# A nanobody against a DUF86 domain-containing protein

The starting nanobody covered a patch of two helices and the loop between them on a DUF86 domain-containing protein from Hadesarchaea archaeon. Leucines and phenylalanines lay exposed there, bordered by charged residues. All structures and binding outcomes here were computed, and none was measured in a laboratory.

Target sequence: MREYHEFSEALKRLELIHTLGPENLVKFRFVVDLGERSVEEAVRALFRMGQLALGGKEPPGDDQQLISLLRRRKILSSAQVRKMRSLLTFRKALLEAKSGEESISAREVYAAFEKLRKDLTELGRTLYGYLPFEMRER

Starting nanobody: QVKLEESGGGLVQAGGSLRLSCAASGRTSSINIVGWFRQTPGKERELVAAIFLRSGVKHYADSVKGRFTISRDNAKSTVYLQMNSLKPEDTAVYYCAAFVGRPPAEYWGPGTQVTVSS

Modelled complex:
């Protein structure tokens, strides 16, 4: 449950940023920093959940192998594999969104956070369903 | 239309504790986020901790995690920063700030000095 709790808490922060909207990203610089740290925490917890979903019979050597094993075990769809791989490079996506004029950059940063939040939510829900029974919340 | 005032700063030895208070007055019901920031001469203000008032969700800078705690009273008009295990590098002017989400607005207190001696 610790891995899911850490994931859920990070997602709560991303949901709060979602409700603040793009205008607050322009006005409140620290909100972007909070969002980036929350994505990092959620991604780390998600990958630990993925390891737990495999059960330990074929421990992955790295994150790419973890994702490939989740596909082989039919835990993730092909579309979900692409989403989970994109999470490994989330910092690049946020840096690209920050380039350009301030007003355009704010909307692109918000859109990047929204995509990350939606992908994390979907993948978290999928992996939670494959966790060992004794680890799941009832 | 929000006014903030910090208190609780002062001189303390390394390893000691201080508790900062941020008293808010005016249209405080519109405040979404209260943050503590700090600034040393010649540097930009940096976020130390923030609290989302409606949810109670908190955030801390890496440099203060485990040592500082942000909280609020039940009346929701005062936000605190409990600072434990203080280090000389925590020496700064500490500001509280209130952030209103719609329309976006920020309000700052005048700041309070915290000095941590070795």

Residues are numbered sequentially along each chain, without an antibody numbering scheme. Each mutant was built from and compared with the working design, the best one up to that point.

## CDR1 and CDR3 around the target's loop

The short version for p.Ile33Leu with p.Pro104Arg: likely worse binding, by prediction. Ile33 in CDR1 had rested on the target's Phe30, and Pro104 in CDR3 on its Lys27 and Phe28. The mutant could not be placed reliably, so its contacts were unknown.

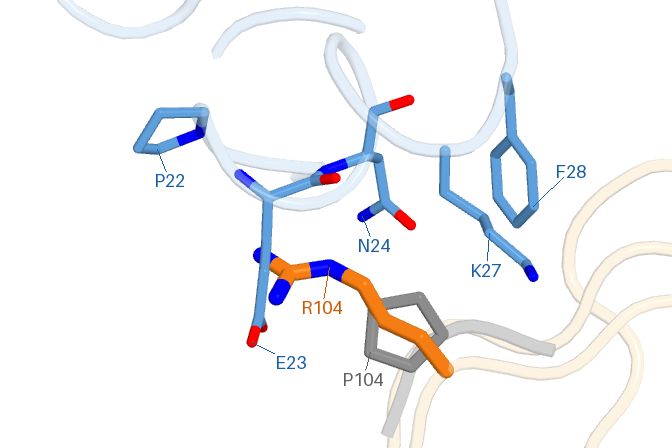
The p.Pro104Arg change near target Lys27 and Phe28, with the mutant overlaid on the earlier pose; old side chains are gray, new ones orange and target residues blue. Throughout, dashed lines are the polar contacts of just the one model drawn; the text follows the consensus of the predictions, so the two can differ.

The predicted effect of p.Pro104Arg alone was negative. Again no dependable pose emerged. Replacing a compact, rigid proline with a long cation beside the target's Lys27 may have unsettled this version of CDR3.

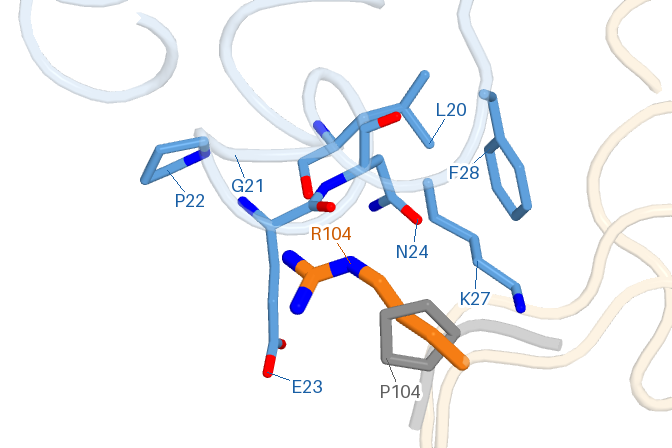
The p.Pro104Arg change overlaid on the earlier pose, near target Glu23, Lys27 and Phe28.

Predicted affinity class for p.Ile33Leu alone: compromised. This mutant also lacked a trustworthy pose. Leucine is as large and hydrophobic as isoleucine but branches farther from the backbone, suggesting that shape mattered against the target's Phe30.

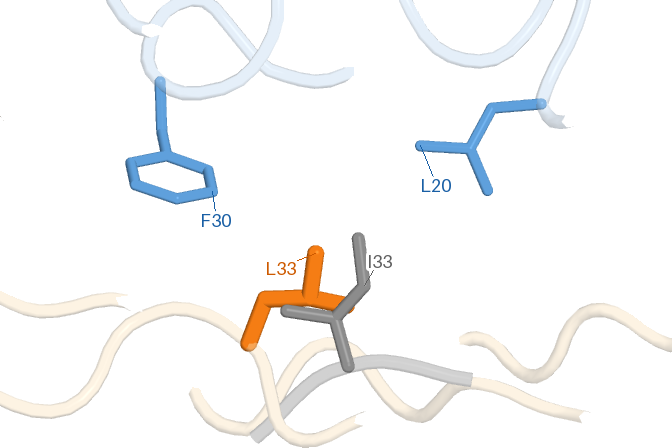
The p.Ile33Leu change with target Leu20 and Phe30.

The mutant combining p.Phe99Ser and p.Pro104Leu was predicted to bind far more strongly than the working design, and replaced it. In CDR3, Phe99 had contacted the target's Phe28 and Phe30, whereas Ser99 met only Phe30. Leu104 kept Phe28 and exchanged Lys27 for Glu23. The binder's Ile33, Leu47 and Ala50 all gained contact with target Leu34. Removing a bulky ring may have let the surfaces settle together, though this mutant could not separate the two changes.

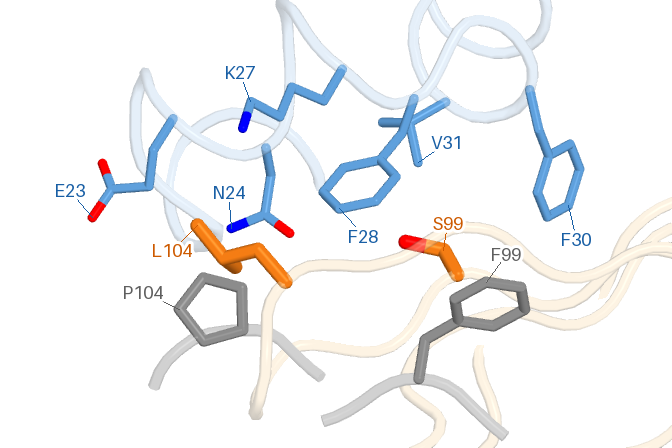
The p.Phe99Ser and p.Pro104Leu changes with target Glu23, Lys27, Phe28 and Phe30.

## The hydrophobic patch and its rim

When introduced together, p.Asn32Phe and p.Ile33Pro impaired predicted binding. Phe32 lay against the target's Leu20, as Asn32 had. Pro33 retained Phe30 but lost Leu34, and the binder's Phe52 came away from target Ile17. Thinner hydrophobic packing was a plausible cause, although either change could have been responsible.

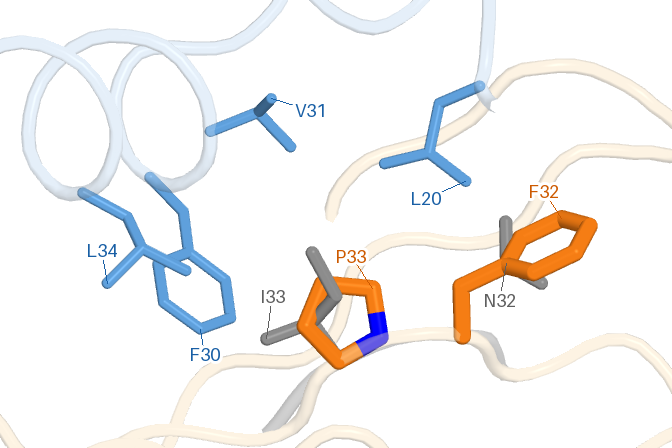
The p.Asn32Phe and p.Ile33Pro changes with target Leu20, Phe30 and Leu34.

For p.Ser55Glu with p.Glu106Lys, the short version was a prediction of much worse binding. Ser55 in CDR2 had only grazed the target's Leu16. Glu106 in CDR3 had lain against Phe28 and hydrogen-bonded to the backbone of Arg29 and Phe30. Lysine cannot accept hydrogen bonds from backbone amides as a carboxylate can, but with two changes and no reliable pose, that explanation remained an inference.

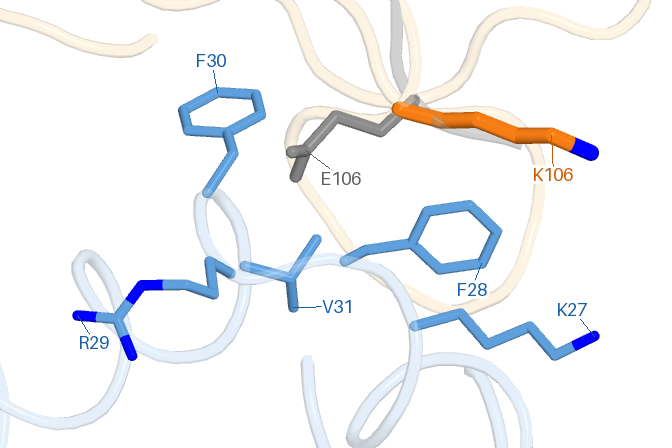
The p.Glu106Lys change overlaid on the earlier pose, near target Phe28, Arg29 and Phe30.

The computed effect of p.Asn32Ser with p.Ala97Leu was strongly negative. Asn32 had touched the target's Leu20, and Ala97, at the base of CDR3, its Phe30. The mutant's placement was uncertain. Leucine may have crowded the space for the Phe30 ring, or serine may have weakened the contact with Leu20.

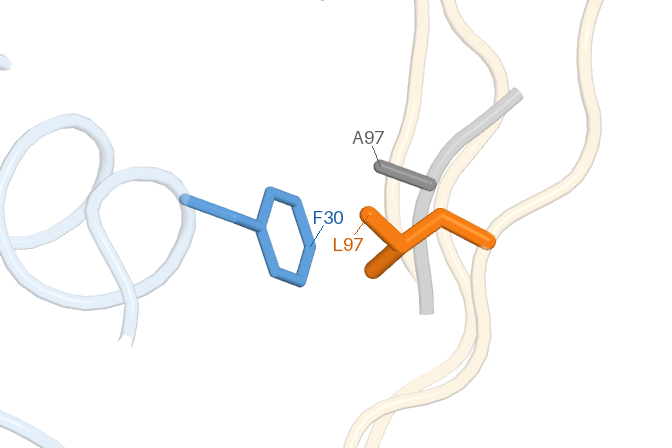
The p.Ala97Leu change with target Phe30.

Predicted affinity for p.Ala50Gly with p.Ser55Thr was severely compromised. In CDR2, the methyl group of Ala50 had met the target's Phe30 and Leu34, while Ser55 sat at the edge of Leu16. No credible complex was obtained. Glycine would remove that packing and loosen the backbone, though the added branch of threonine could also have contributed.

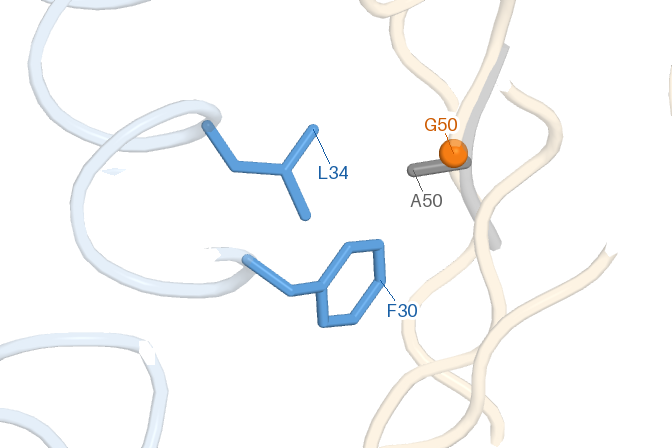
The p.Ala50Gly change with target Phe30 and Leu34.

## The loop backbone and the Arg13 helix

With p.Leu104Arg, the nanobody was predicted to bind more strongly, and this became the working design. Leu104 had packed against the target's Glu23 and Phe28. Arg104 kept Phe28 and donated hydrogen bonds to the backbone of Leu20, Gly21 and Glu23, where a helix ends and exposed carbonyls can suit a guanidinium group. This mutant differed from the earlier p.Pro104Arg single mutant only in having Ser99 for Phe99, so the smaller residue at 99 was favored, at least alongside arginine.

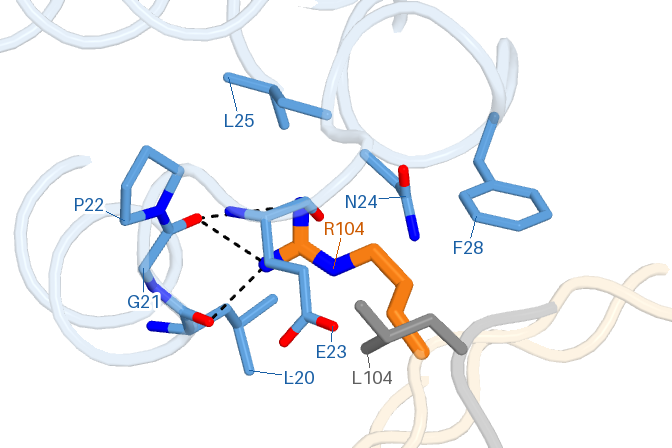
The p.Leu104Arg change with target Leu20, Gly21, Glu23 and Phe28.

Introducing p.Val57Ile and p.Ser99Ala impaired modelled binding. Ile57 in CDR2 kept valine's contacts with the target's Arg13 and Leu16 and also reached Lys12. Ala99 touched Phe30 just as serine had. The contacts did not explain the decline.

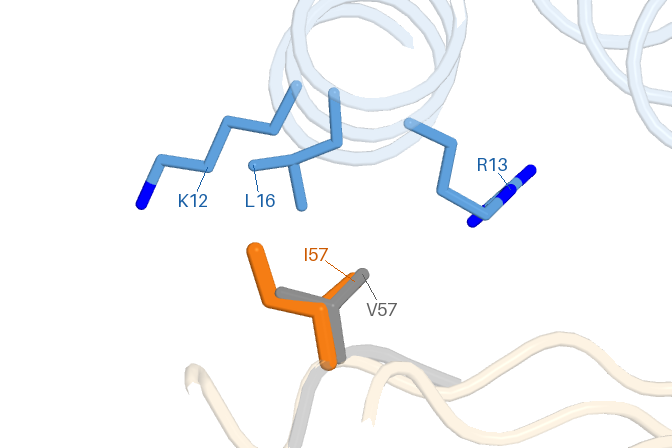
The p.Val57Ile change with target Lys12, Arg13 and Leu16.

In short, p.Lys58Thr with p.Arg104Leu was expected to bind much worse. Thr58 in CDR2 preserved the backbone hydrogen bond that Lys58 had made to the target's Arg13. Leu104 gave up arginine's hydrogen bonds and lay against Glu23, Asn24 and Phe28. Leucine had already proved less favorable than arginine, but the larger gap here suggested an added cost from Thr58 that its contacts did not reveal.

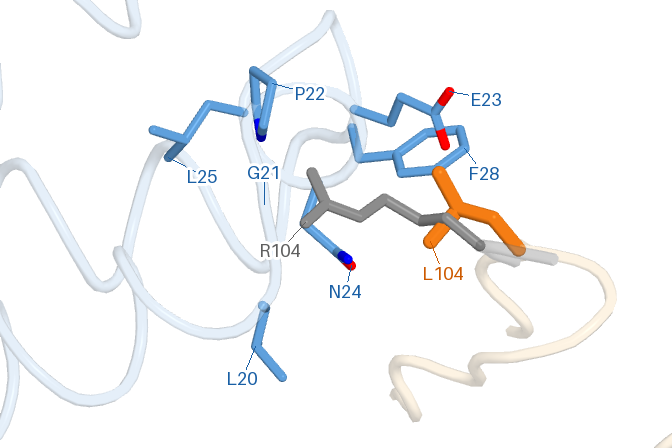
The p.Arg104Leu change with target Leu20, Gly21, Glu23, Asn24 and Phe28.

The predicted effect of p.Glu106Pro was strongly negative. Glu106 had packed against the target's Phe28 and Phe30 and hydrogen-bonded to the backbone of Arg29 and Phe30. The mutant had no convincing pose. Like lysine, proline lacks the carboxylate, pointing to those bonds as an anchor, though it could also have distorted CDR3.

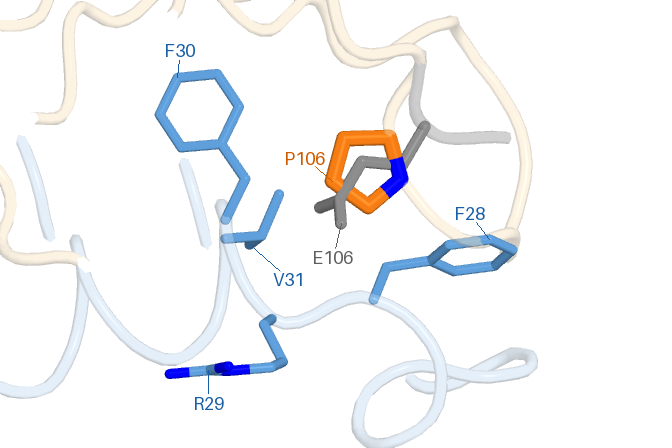
The p.Glu106Pro change overlaid on the earlier pose, near target Phe28, Arg29 and Phe30.

## Packing across the helices and loop

Computed affinity class for p.Ile33Ala with p.Phe52Gln: severely compromised. Ile33 had covered the target's Phe30 and Leu34, and Phe52 in CDR2 had spanned Arg13, Leu16, Ile17 and Leu34. The nanobody shifted, leaving Ala33 brushing Lys27 and Phe30, and Gln52 against Lys27 and Phe28. Binder Val57 lost target Leu16, and the salt bridge from binder Lys65 to target Glu41 broke. Together, the changes probably removed too much hydrophobic surface to hold the original position.

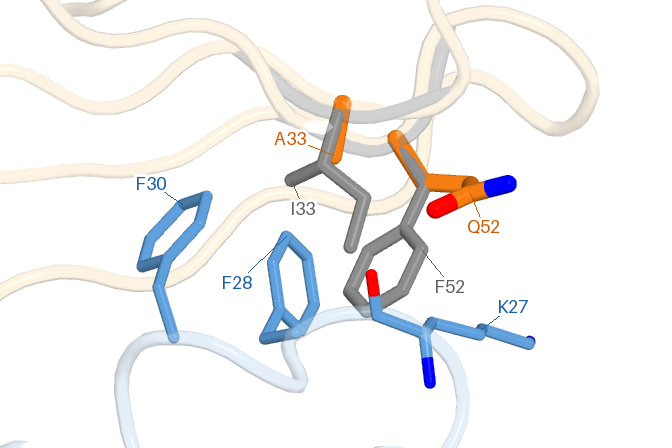
The p.Ile33Ala and p.Phe52Gln changes with target Lys27, Phe28 and Phe30, with the earlier binder overlaid on the new pose.

The mutant carrying p.Ile33Trp and p.Phe52Leu was predicted to bind far more weakly than the working design. It could not be positioned with confidence. Both residues stayed hydrophobic, but tryptophan may have been too large beside the target's Phe30, and leucine too small to bridge the helices as Phe52 had.

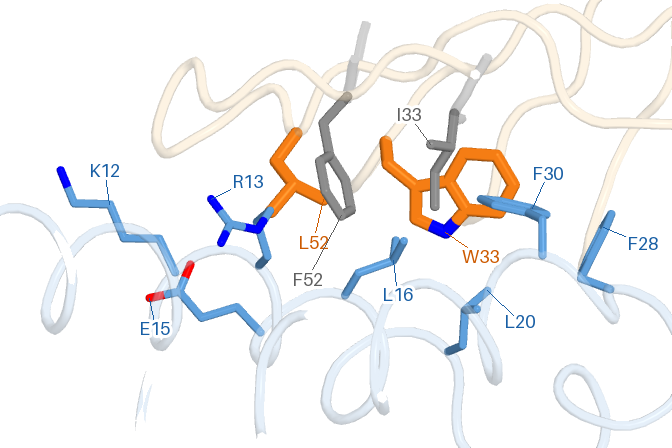
The p.Ile33Trp and p.Phe52Leu changes with target Arg13, Leu16, Leu20 and Phe30.

When introduced, p.Arg104Ala had essentially no effect on predicted binding, and Arg104 was retained. Alanine lost the hydrogen bonds to the target's Leu20, Gly21 and Glu23, and sat against Glu23, Asn24 and Phe28. Those bonds were therefore dispensable in the model. Leucine had touched the same residues as alanine, so its poorer showing may have reflected awkward nonpolar bulk beside a polar loop.

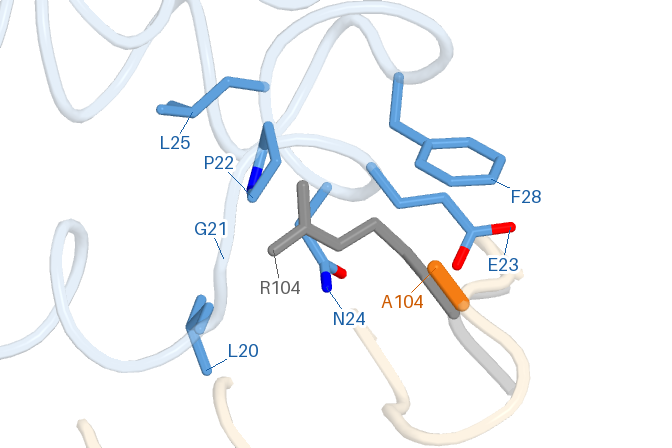
The p.Arg104Ala change with target Leu20, Gly21, Glu23, Asn24 and Phe28.

The short version for p.Ile33Leu with p.Gly35Phe: likely much worse binding, by prediction. Ile33 had packed on the target's Phe30 and Leu34, while Gly35, also in CDR1, had skimmed Phe30. No reliable pose was found. Leu33 had been unfavorable alone in the starting design, and a ring at 35 may additionally have filled the space Phe30 occupied.

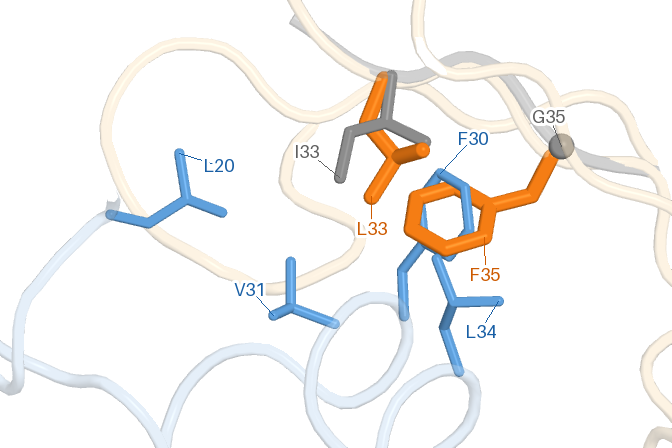
The p.Ile33Leu and p.Gly35Phe changes overlaid on the earlier pose, near target Leu20, Phe30 and Leu34.

The modelled effect of p.Arg104Trp was negative. Tryptophan replaced arginine's hydrogen bonds with packing against the target's Leu20 and Asn24, while keeping Phe28, and binder Leu47 gained contact with Phe30. Since alanine had managed without those bonds, a large hydrophobe against the polar loop was the likelier problem, as with leucine.

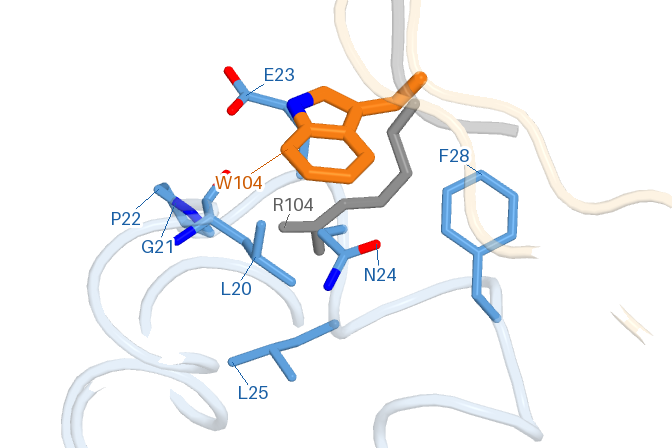
The p.Arg104Trp change with target Leu20, Asn24 and Phe28.

Predicted affinity for p.Phe52Tyr with p.Ser99Leu was heavily compromised, and the pose was unresolved. Tyrosine would put a hydroxyl where Phe52 had nestled among the target's Arg13, Leu16, Ile17 and Leu34. Leucine would restore bulk where Ser99 had met Phe30. Either could have upset the fit.

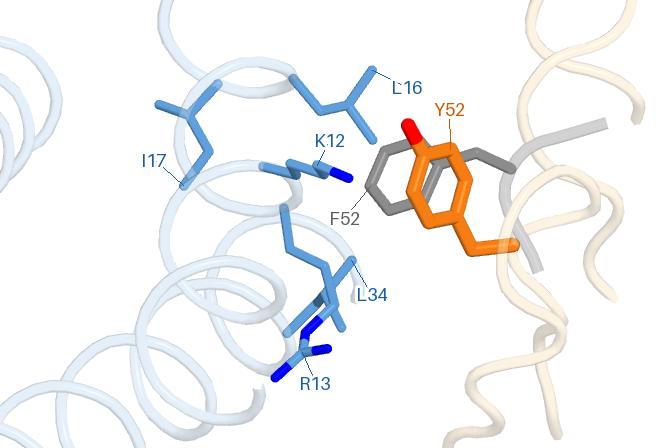
The p.Phe52Tyr change with target Arg13, Leu16, Ile17 and Leu34.

## The whole interface

The best design overall carried p.Phe99Ser and p.Pro104Arg relative to the start. It was predicted to bind far better than the starting nanobody, with a confidently modelled interface.

Final nanobody: QVKLEESGGGLVQAGGSLRLSCAASGRTSSINIVGWFRQTPGKERELVAAIFLRSGVKHYADSVKGRFTISRDNAKSTVYLQMNSLKPEDTAVYYCAASVGRPRAEYWGPGTQVTVSS

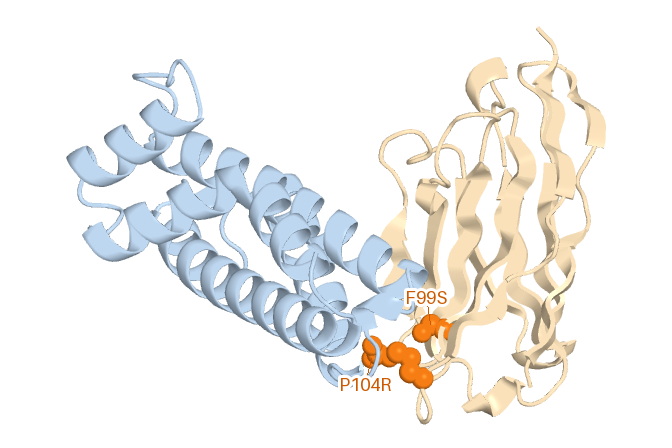
The final complex, with the target pale blue, the binder pale orange and the side chains changed from the start shown as orange spheres.

The predictions favored a close hydrophobic fit around the target's Phe30 and Leu34. The binder supplied this with β-branched Ile33, the small residues Gly35, Ala50, Ala97 and Ser99, and framework Phe37 and Leu47. Its Phe52 bridged the two helices, with Val57 beside target Arg13 and Leu16. Much of this evidence came from paired changes, leaving individual requirements tentative, while the framework contacts went untested, including the salt bridges from binder Asp62 and Lys65 to target Arg44 and Glu41.

At the target's loop, the predictions favored a carboxylate at binder position 106 facing the backbone of Arg29 and Phe30, and arginine or alanine at 104 once Ser99 was present. They argued against leucine at 33, proline at 106 and large hydrophobes at 104. They also cautioned against replacing Phe52 or adding bulk to the small residues that left room for the target's Phe30.